Reading a nanobody interface on an LprI-like domain

The surface this nanobody covers is built from helices and mixes exposed nonpolar side chains with polar and charged ones. It belongs to the lysozyme inhibitor LprI-like N-terminal domain-containing protein of Advenella kashmirensis.

Target sequence: MVFAYPGNESYAATQGDMNQAANTDYKKADARLNKVYREVLNKLEASQKTDLKAAQNAWIQYRDLDCKFQSSGAQGGSIQAMLVAGCLTDKTKARADELNTLLQCQEGDVSCVTAP

Starting nanobody: QVQLVETGGGLVQAGGSLRLSCAASGRTSGVHPIAWFRQAPGTEREFVALIMTLGISGYADSVKGRFVISRDNDKNMAYLQMNSLKSEDTAIYYCGAAEIQFGFDDLLVEDVDYWGQGTQVTVSS

The two are predicted to dock like this:
């Protein structure tokens, strides 16, 4: 990905700068997912924690394989790392949103595993 | 179940370099983040660096710019290239892996599920 740069600025973003920015974005999404995941765990009984851990592990494997697949057109190219980090970021944000809905369960809602 | 074996430790003069290797084996070893921790005498085990399956990496501030972590997923190996070594880098170095995701900014010893036996790095002045 090439962004438009100011013409005479000495700090113009390189591919390395853009890769680092993409990694920073991923680390932020990862931190949010980890926070939400731990909050959901704290609402669960032991057997439900085991089920969530198994689901999360499977989702991580899916995410990583799918992001490798989606970035494979750039394999061997200088932008692949940025594409991988962007893919990981998007999927990680979506997963955090999914788990966050479990923090919104109303009391008595039997269709919601975390309902009080 | 993941098994981890560190190699590459030794004695080196300050300013020198060493490369540590971590061989991972067992079920699902290739899908886990791999991290390096270290423990100096009289201290607690502290985070050094980690690398995710797809190559995103993070470092403790004390080693940033001097250490480089990498991995070879086909060989189930992770590496820690340690440059510009200082006497305060003297420690037993452990590689670790977890079954669930890490947070880059808050990776803790208790979040690691599998540990290697450690390899000694000694930096003489």
């Amino acid at each position: 990905m090439v962004f438009a740069y100011p013409g005479n600025e000495s700090y113009a973003a390189t591919q390395g700068d853009m890769n680092q920015a993409a990694n920073t974005d991923y680390k932020k999404a990862d931190a949010r997912l980890n926070k939400v995941y731990r909050e959901v765990l704290n609402k669960l009984e032991a057997s439900q924690k085991t089920d969530l851990k198994a689901a999360q592990n499977a989702w991580i494997q899916y995410r990583d394989l799918d992001c490798k697949f989606q970035s494979s057109g750039a394999q061997g190219g200088s932008i692949q790392a940025m594409l991988v980090a962007g893919c990981l970021t998007d999927k990680t944000k979506a997963r955090a949103d999914e788990l966050n809905t479990l923090l919104q369960c109303q009391e008595g809602d039997v269709s919601c595993v975390t309902a009080p | 179940q993941v098994q981890l074996v560190e190699t590459g430790g030794g004695l080196v003069q300050a300013g020198g370099s060493l490369r540590l290797s971590c061989a991972a084996s067992g079920r699902t070893s290739g899908v886990h983040p791999i991290a390096w921790f270290r423990q100096a005498p009289g201290t607690e085990r502290e985070f050094v660096a980690l690398i995710m399956t797809l190559g995103i990496s993070g470092y403790a501030d004390s080693v940033k710019g001097r250490f480089v972590i990498s991995r070879d997923n086909d060989k189930n190996m992770a590496y820690l290239q340690m440059n510009s070594l200082k006497s305060e880098d003297t420690a037993i170095y452990y590689c670790g892996a977890a079954e669930i995701q890490f947070g880059f900014d808050d990776l803790l010893v208790e979040d690691v599920d599998y540990w290697g036996q450690g390899t000694q790095v000694t930096v003489s002045s």

Residues are numbered sequentially along each chain, not by an antibody scheme. All structures and binding outcomes here are computational estimates, and none has been measured. Each step makes several swaps in the binder, mostly in its binding loops (CDR1, CDR2 and CDR3), and is compared with the running best.

What do V31G, G58I, I100M and G103N do to the starting design?

Result: Predicted affinity falls sharply. Binder Val31 originally rests against target Gln61, and binder Ile100 against target Tyr37 and Gln56, while both glycines only graze the target. The variant has no reliable placement, so lost packing and added bulk are both possible causes.

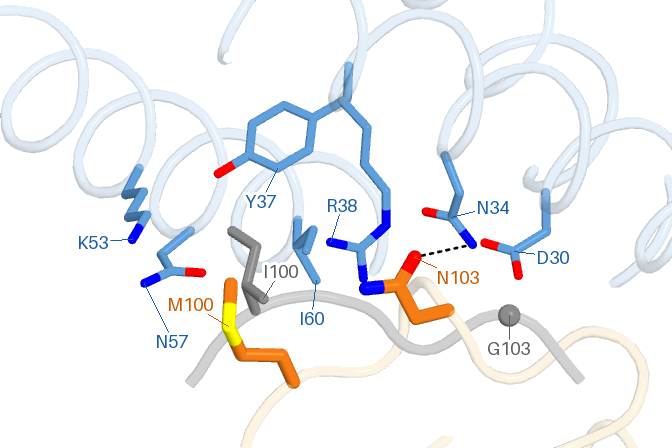
G103N and I100M near target Asn34, Tyr37 and Ile60, with old side chains gray, new ones orange and target residues blue. Each close-up shows one of several predicted models, with close polar atoms joined by dashes; the text goes by what most predictions agree on, which may be fewer bonds.

How does the starting design take L54R and Q101M?

Result: It is predicted to bind far worse, with no dependable bound structure. Leu54 in CDR2 lies against the target's Asp64, Val84 and Leu88. Arginine might pair with the aspartate, but it probably suits the two nonpolar neighbours poorly. Binder Gln101 has little contact to lose.

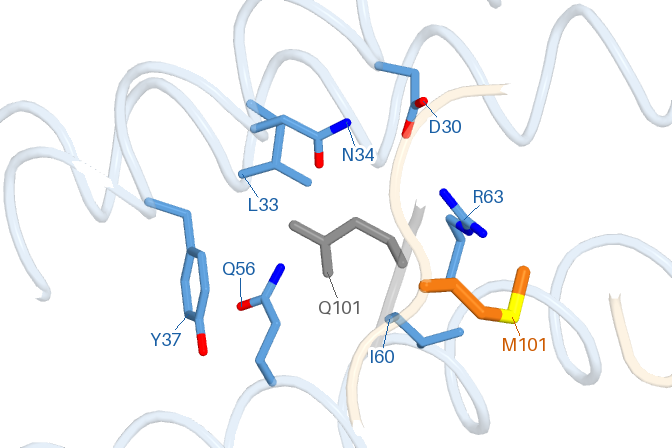
Q101M near target Asp30, Asn34 and Ile60.

What about M52F, I56L, G58R and G103L?

Result: These swaps are expected to reduce affinity greatly. Binder Met52 and Ile56 both lean on target Tyr26, with Ile56 also reaching target Asn23 and Ala85. Reshaping this pair while enlarging two glycines may crowd the interface, though the modelled complex is too uncertain to tell.

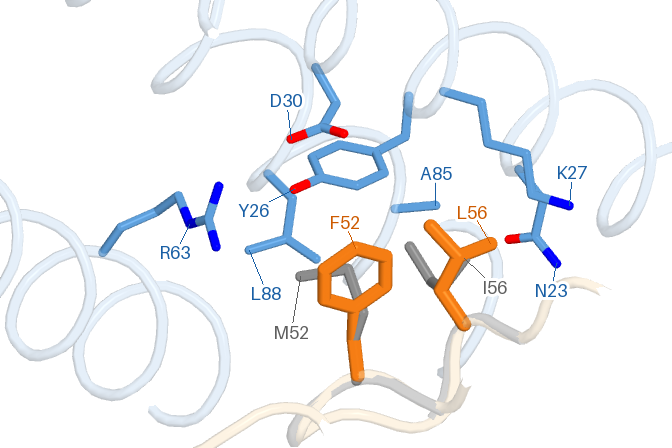
I56L and M52F, laid onto the earlier design's pose, near target Asn23, Tyr26 and Ala85.

In CDR3, what comes of Q101N with F104L?

Result: Predicted affinity is lower, and the start remains the running best. Binder Phe104 covers target Tyr26 and Lys27, while binder Gln101 just skims target Asp30, Asn34 and Ile60. Both replacements are smaller, but without a trustworthy complex their contacts are unknown.

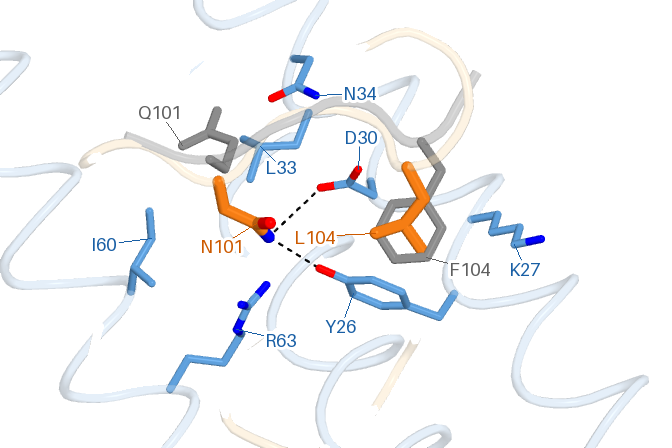
Q101N and F104L near target Tyr26, Lys27 and Asp30.

And Q101D with F104I, at the same positions?

Result: Predicted affinity rises, and this becomes the running best. Unlike the glutamine, binder Asp101 forms a salt bridge, a pairing of opposite charges, with target Arg63. It also presses on target Ile60. Binder Ile104 keeps no steady contact, so the bridge is the likelier source of the gain, despite the like charge of target Asp30 nearby.

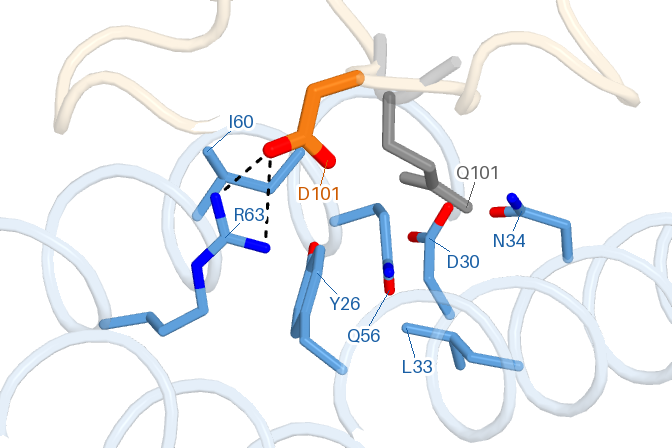
Q101D near target Asp30, Ile60 and Arg63.

With those swaps kept, how do L54I and I56T fare in CDR2?

Result: The pair is predicted to be very harmful, leaving no convincing binding mode. Isoleucine branches closer to the backbone than leucine and may fit target Val84 and Leu88 less well. Threonine offers less nonpolar surface than binder Ile56 lays on target Tyr26.

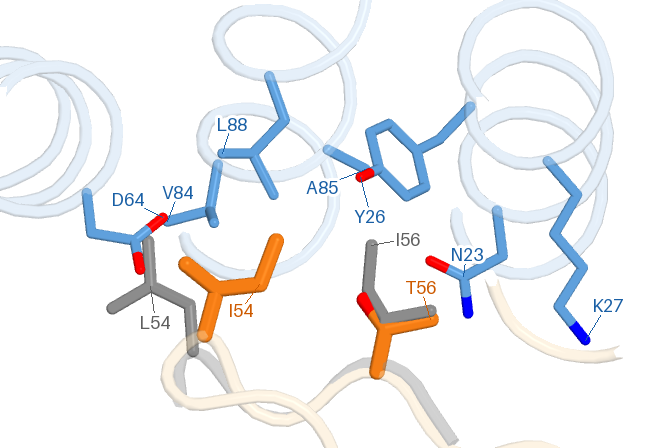
L54I and I56T, laid onto the earlier design's pose, near target Tyr26, Val84 and Leu88.

What happens with two prolines, I56P and I100P?

Result: Predicted affinity is much lower, and the binder's position becomes uncertain. In the running best, Ile56 touches target Tyr26, and Ile100 spans target Tyr37, Lys53, Gln56, Asn57 and Ile60. Proline has less reach and constrains the backbone, which could disturb either loop.

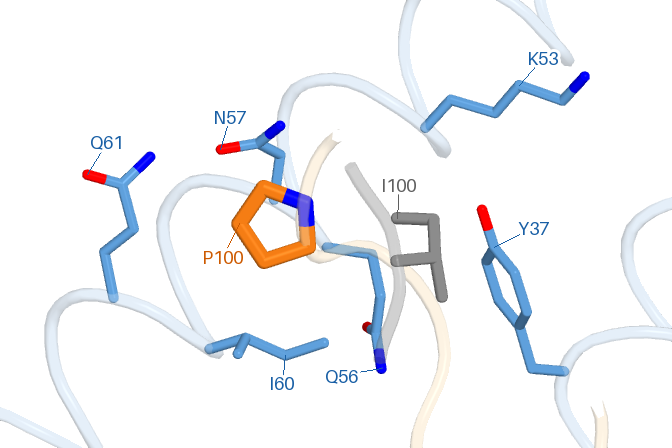
I100P near target Tyr37, Gln56 and Ile60.

How do S57T, E99D, F102V and D106T compare?

Result: The variant is predicted to bind much worse and cannot be placed reliably. The backbone of binder Ser57 hydrogen-bonds to target Lys27. In CDR3, Glu99 pairs with target Lys53, Phe102 lies on target Asn34, Tyr37 and Arg38, and Asp106 hydrogen-bonds to target Asn34. Shortening residues 99 and 102 may put their partners out of reach.

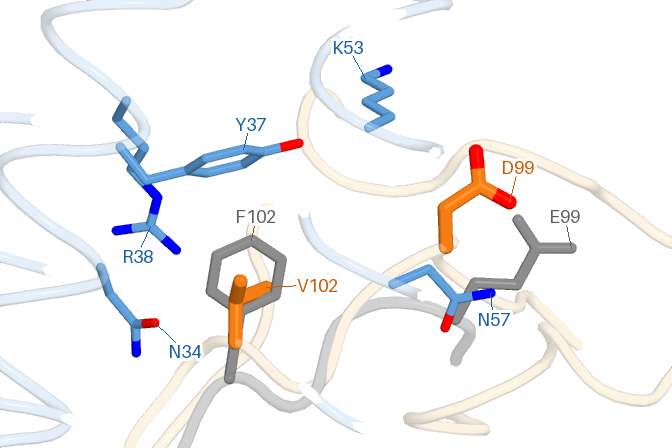
F102V and E99D near target Tyr37, Arg38 and Lys53.

What is the effect of I100N and D106E?

Result: Predicted affinity drops steeply, with no credible complex. Asparagine puts a polar amide where binder Ile100 supplies broad nonpolar packing. Glutamate keeps the charge of binder Asp106, but its extra length may spoil the hydrogen bond to target Asn34.

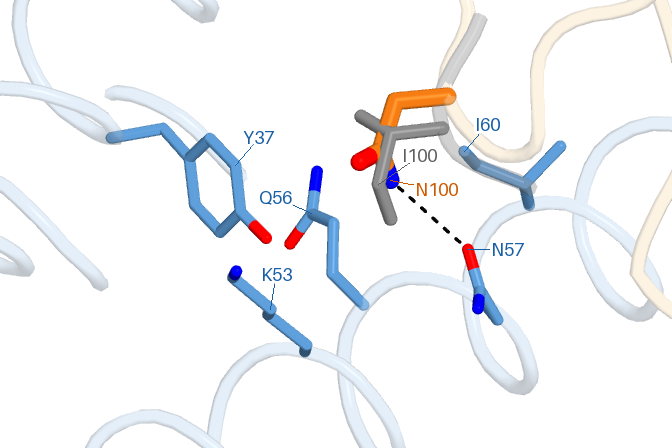
I100N near target Tyr37, Lys53 and Ile60.

What follows from H32N, M52Q, L107Y and L108R?

Result: The set is expected to enhance affinity and becomes the running best. Binder Gln52 keeps methionine's packing on target Tyr26 and adds a hydrogen bond, plausibly a good match for a ring bearing a hydroxyl. Binder Arg108 gains contact with target Arg38 despite their like charges. In CDR1, Asn32 gives up histidine's hydrogen bond to target Asn57 and most of its packing, while Tyr107 in CDR3 has no steady partner. No swap can be credited alone.

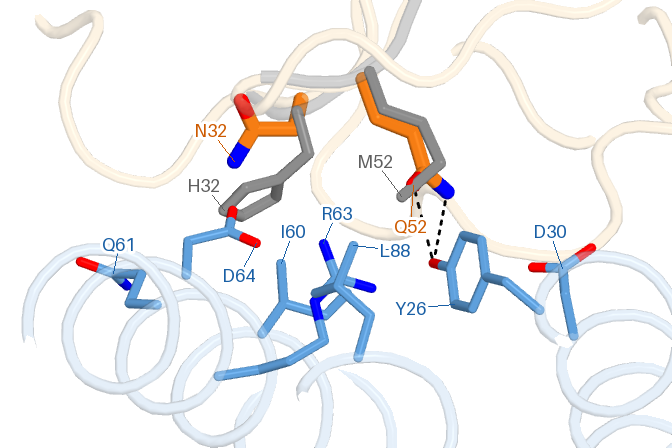
H32N and M52Q near target Tyr26, Ile60 and Gln61.

On that background, what do S29G, I100G, D101A and D111F bring?

Result: Predicted affinity is far lower. Binder Ala101 loses the salt bridge to target Arg63, and binder Phe111 replaces the bridge to target Arg38 with packing alone. Binder Gly100 gains a backbone hydrogen bond to target Asn57 but leaves target Lys53 and Gln56. These losses probably matter more than binder position 29, which only brushes target Gln61 either way.

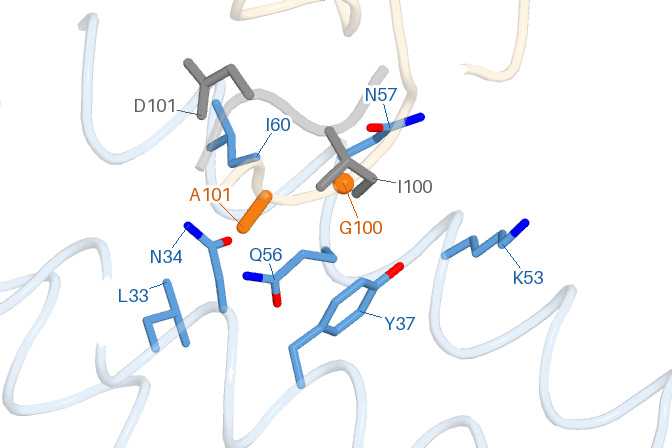
I100G and D101A near target Lys53, Gln56 and Ile60.

How does the running best respond to I56L and D101F?

Result: It is predicted to bind far worse, without a settled placement. Phenylalanine cannot supply the charge that binder Asp101 offers target Arg63. Leucine may also fit differently from binder Ile56 against target Tyr26 and Leu88.

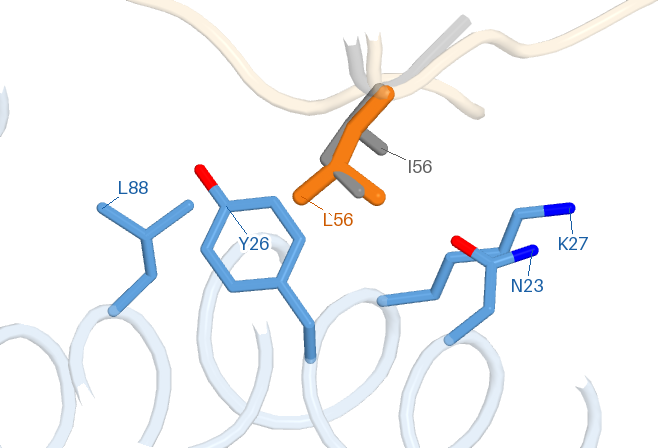
I56L near target Tyr26 and Leu88.

What of S57K together with D101N?

Result: These swaps are expected to reduce affinity sharply. Binder Asn101 has nearly the shape of aspartate but no charge, and it trades the Arg63 bridge and Ile60 packing for a backbone hydrogen bond to target Asn34. This suggests that charge matters here. However, binder Lys57 also loses serine's backbone bond to target Lys27, so the blame may be shared.

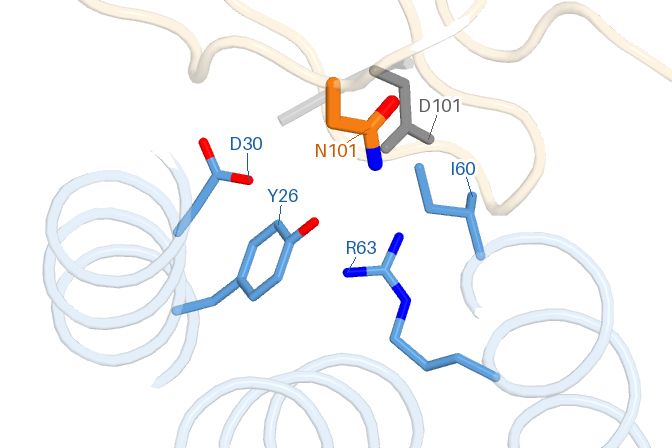
D101N near target Asp30, Ile60 and Arg63.

Where do P33V and V109T lead?

Result: Predicted affinity is higher, giving a new running best. Neither position holds a steady target contact before or after. Binder Asn32 gains a hydrogen bond to target Asn57, while the backbones of binder Gly30 and Glu99 lose theirs. The loops may settle differently, but the contacts do not explain the gain.

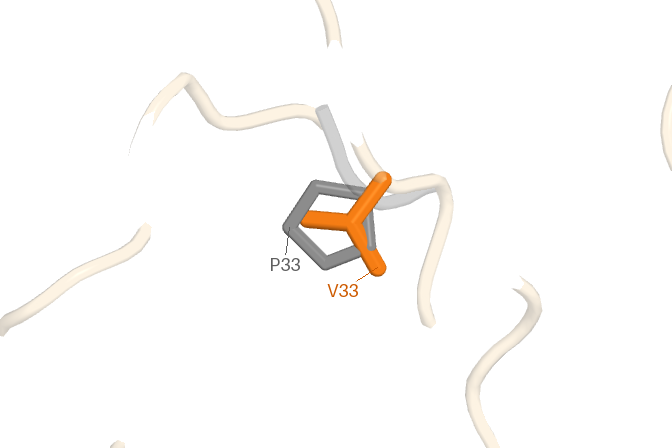
P33V, with no target residue close enough to be drawn.

What changes with G58A and F102L?

Result: The pair is predicted to be harmless, with about the same affinity, and is not carried forward. Binder Leu102 keeps phenylalanine's contacts with target Leu33, Asn34, Tyr37 and Gln56, though not Ile60, so a ring seems dispensable. Binder Ala58, like glycine, only grazes target Lys27.

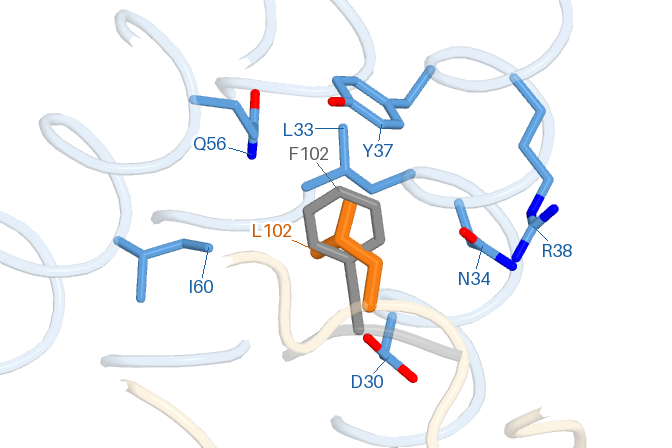
F102L near target Leu33, Tyr37 and Ile60.

How do S29G and F102P turn out?

Result: Predicted affinity falls a long way. Binder Pro102 makes a backbone hydrogen bond to target Arg38 but abandons the patch around target Leu33 and Tyr37, and binder Asp101 slips off target Ile60. Position 29 again scarcely meets the target, making proline the likelier cause.

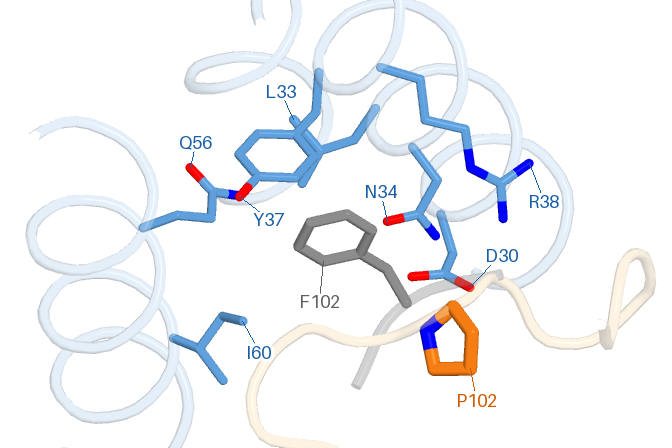
F102P near target Leu33, Tyr37 and Arg38.

The overall best carries Q101D, F104I, H32N, M52Q, L107Y, L108R, P33V and V109T. It is predicted to bind far better than the start, with a confidently modelled interface.

Final nanobody: QVQLVETGGGLVQAGGSLRLSCAASGRTSGVNVIAWFRQAPGTEREFVALIQTLGISGYADSVKGRFVISRDNDKNMAYLQMNSLKSEDTAIYYCGAAEIDFGIDDYRTEDVDYWGQGTQVTVSS

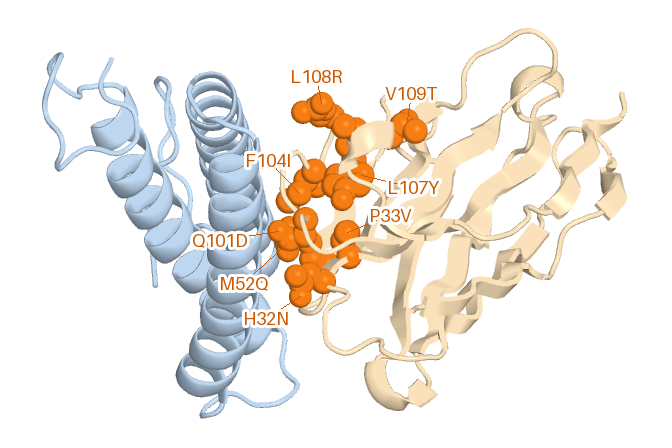
The whole final complex, with the target pale blue, the binder pale orange and side chains that differ from the start as orange spheres.

What does this target want from a binder? In CDR3, the predictions favor isoleucine at 100 against target Lys53 and Gln56, aspartate at 101 facing target Arg63, and phenylalanine or leucine at 102 over target Leu33 and Tyr37. Binder Asp105 and Asp111 add salt bridges to target Lys27 and Arg38, and binder Ile104 ends up against target Tyr26 and Asp30.

In CDR2, they favor nonpolar Leu54 and Ile56 beside target Val84, Leu88 and Tyr26, with Gln52 hydrogen-bonding to that tyrosine and the Ser57 backbone to target Lys27. In CDR1, Asn32 bonds to target Asn57.

The predictions argue against removing the charge at 101, shrinking 102 to valine or proline, and replacing Leu54, Ile56 or Ile100, even with similar residues. Because every swap comes with others, these are patterns across variants rather than isolated effects.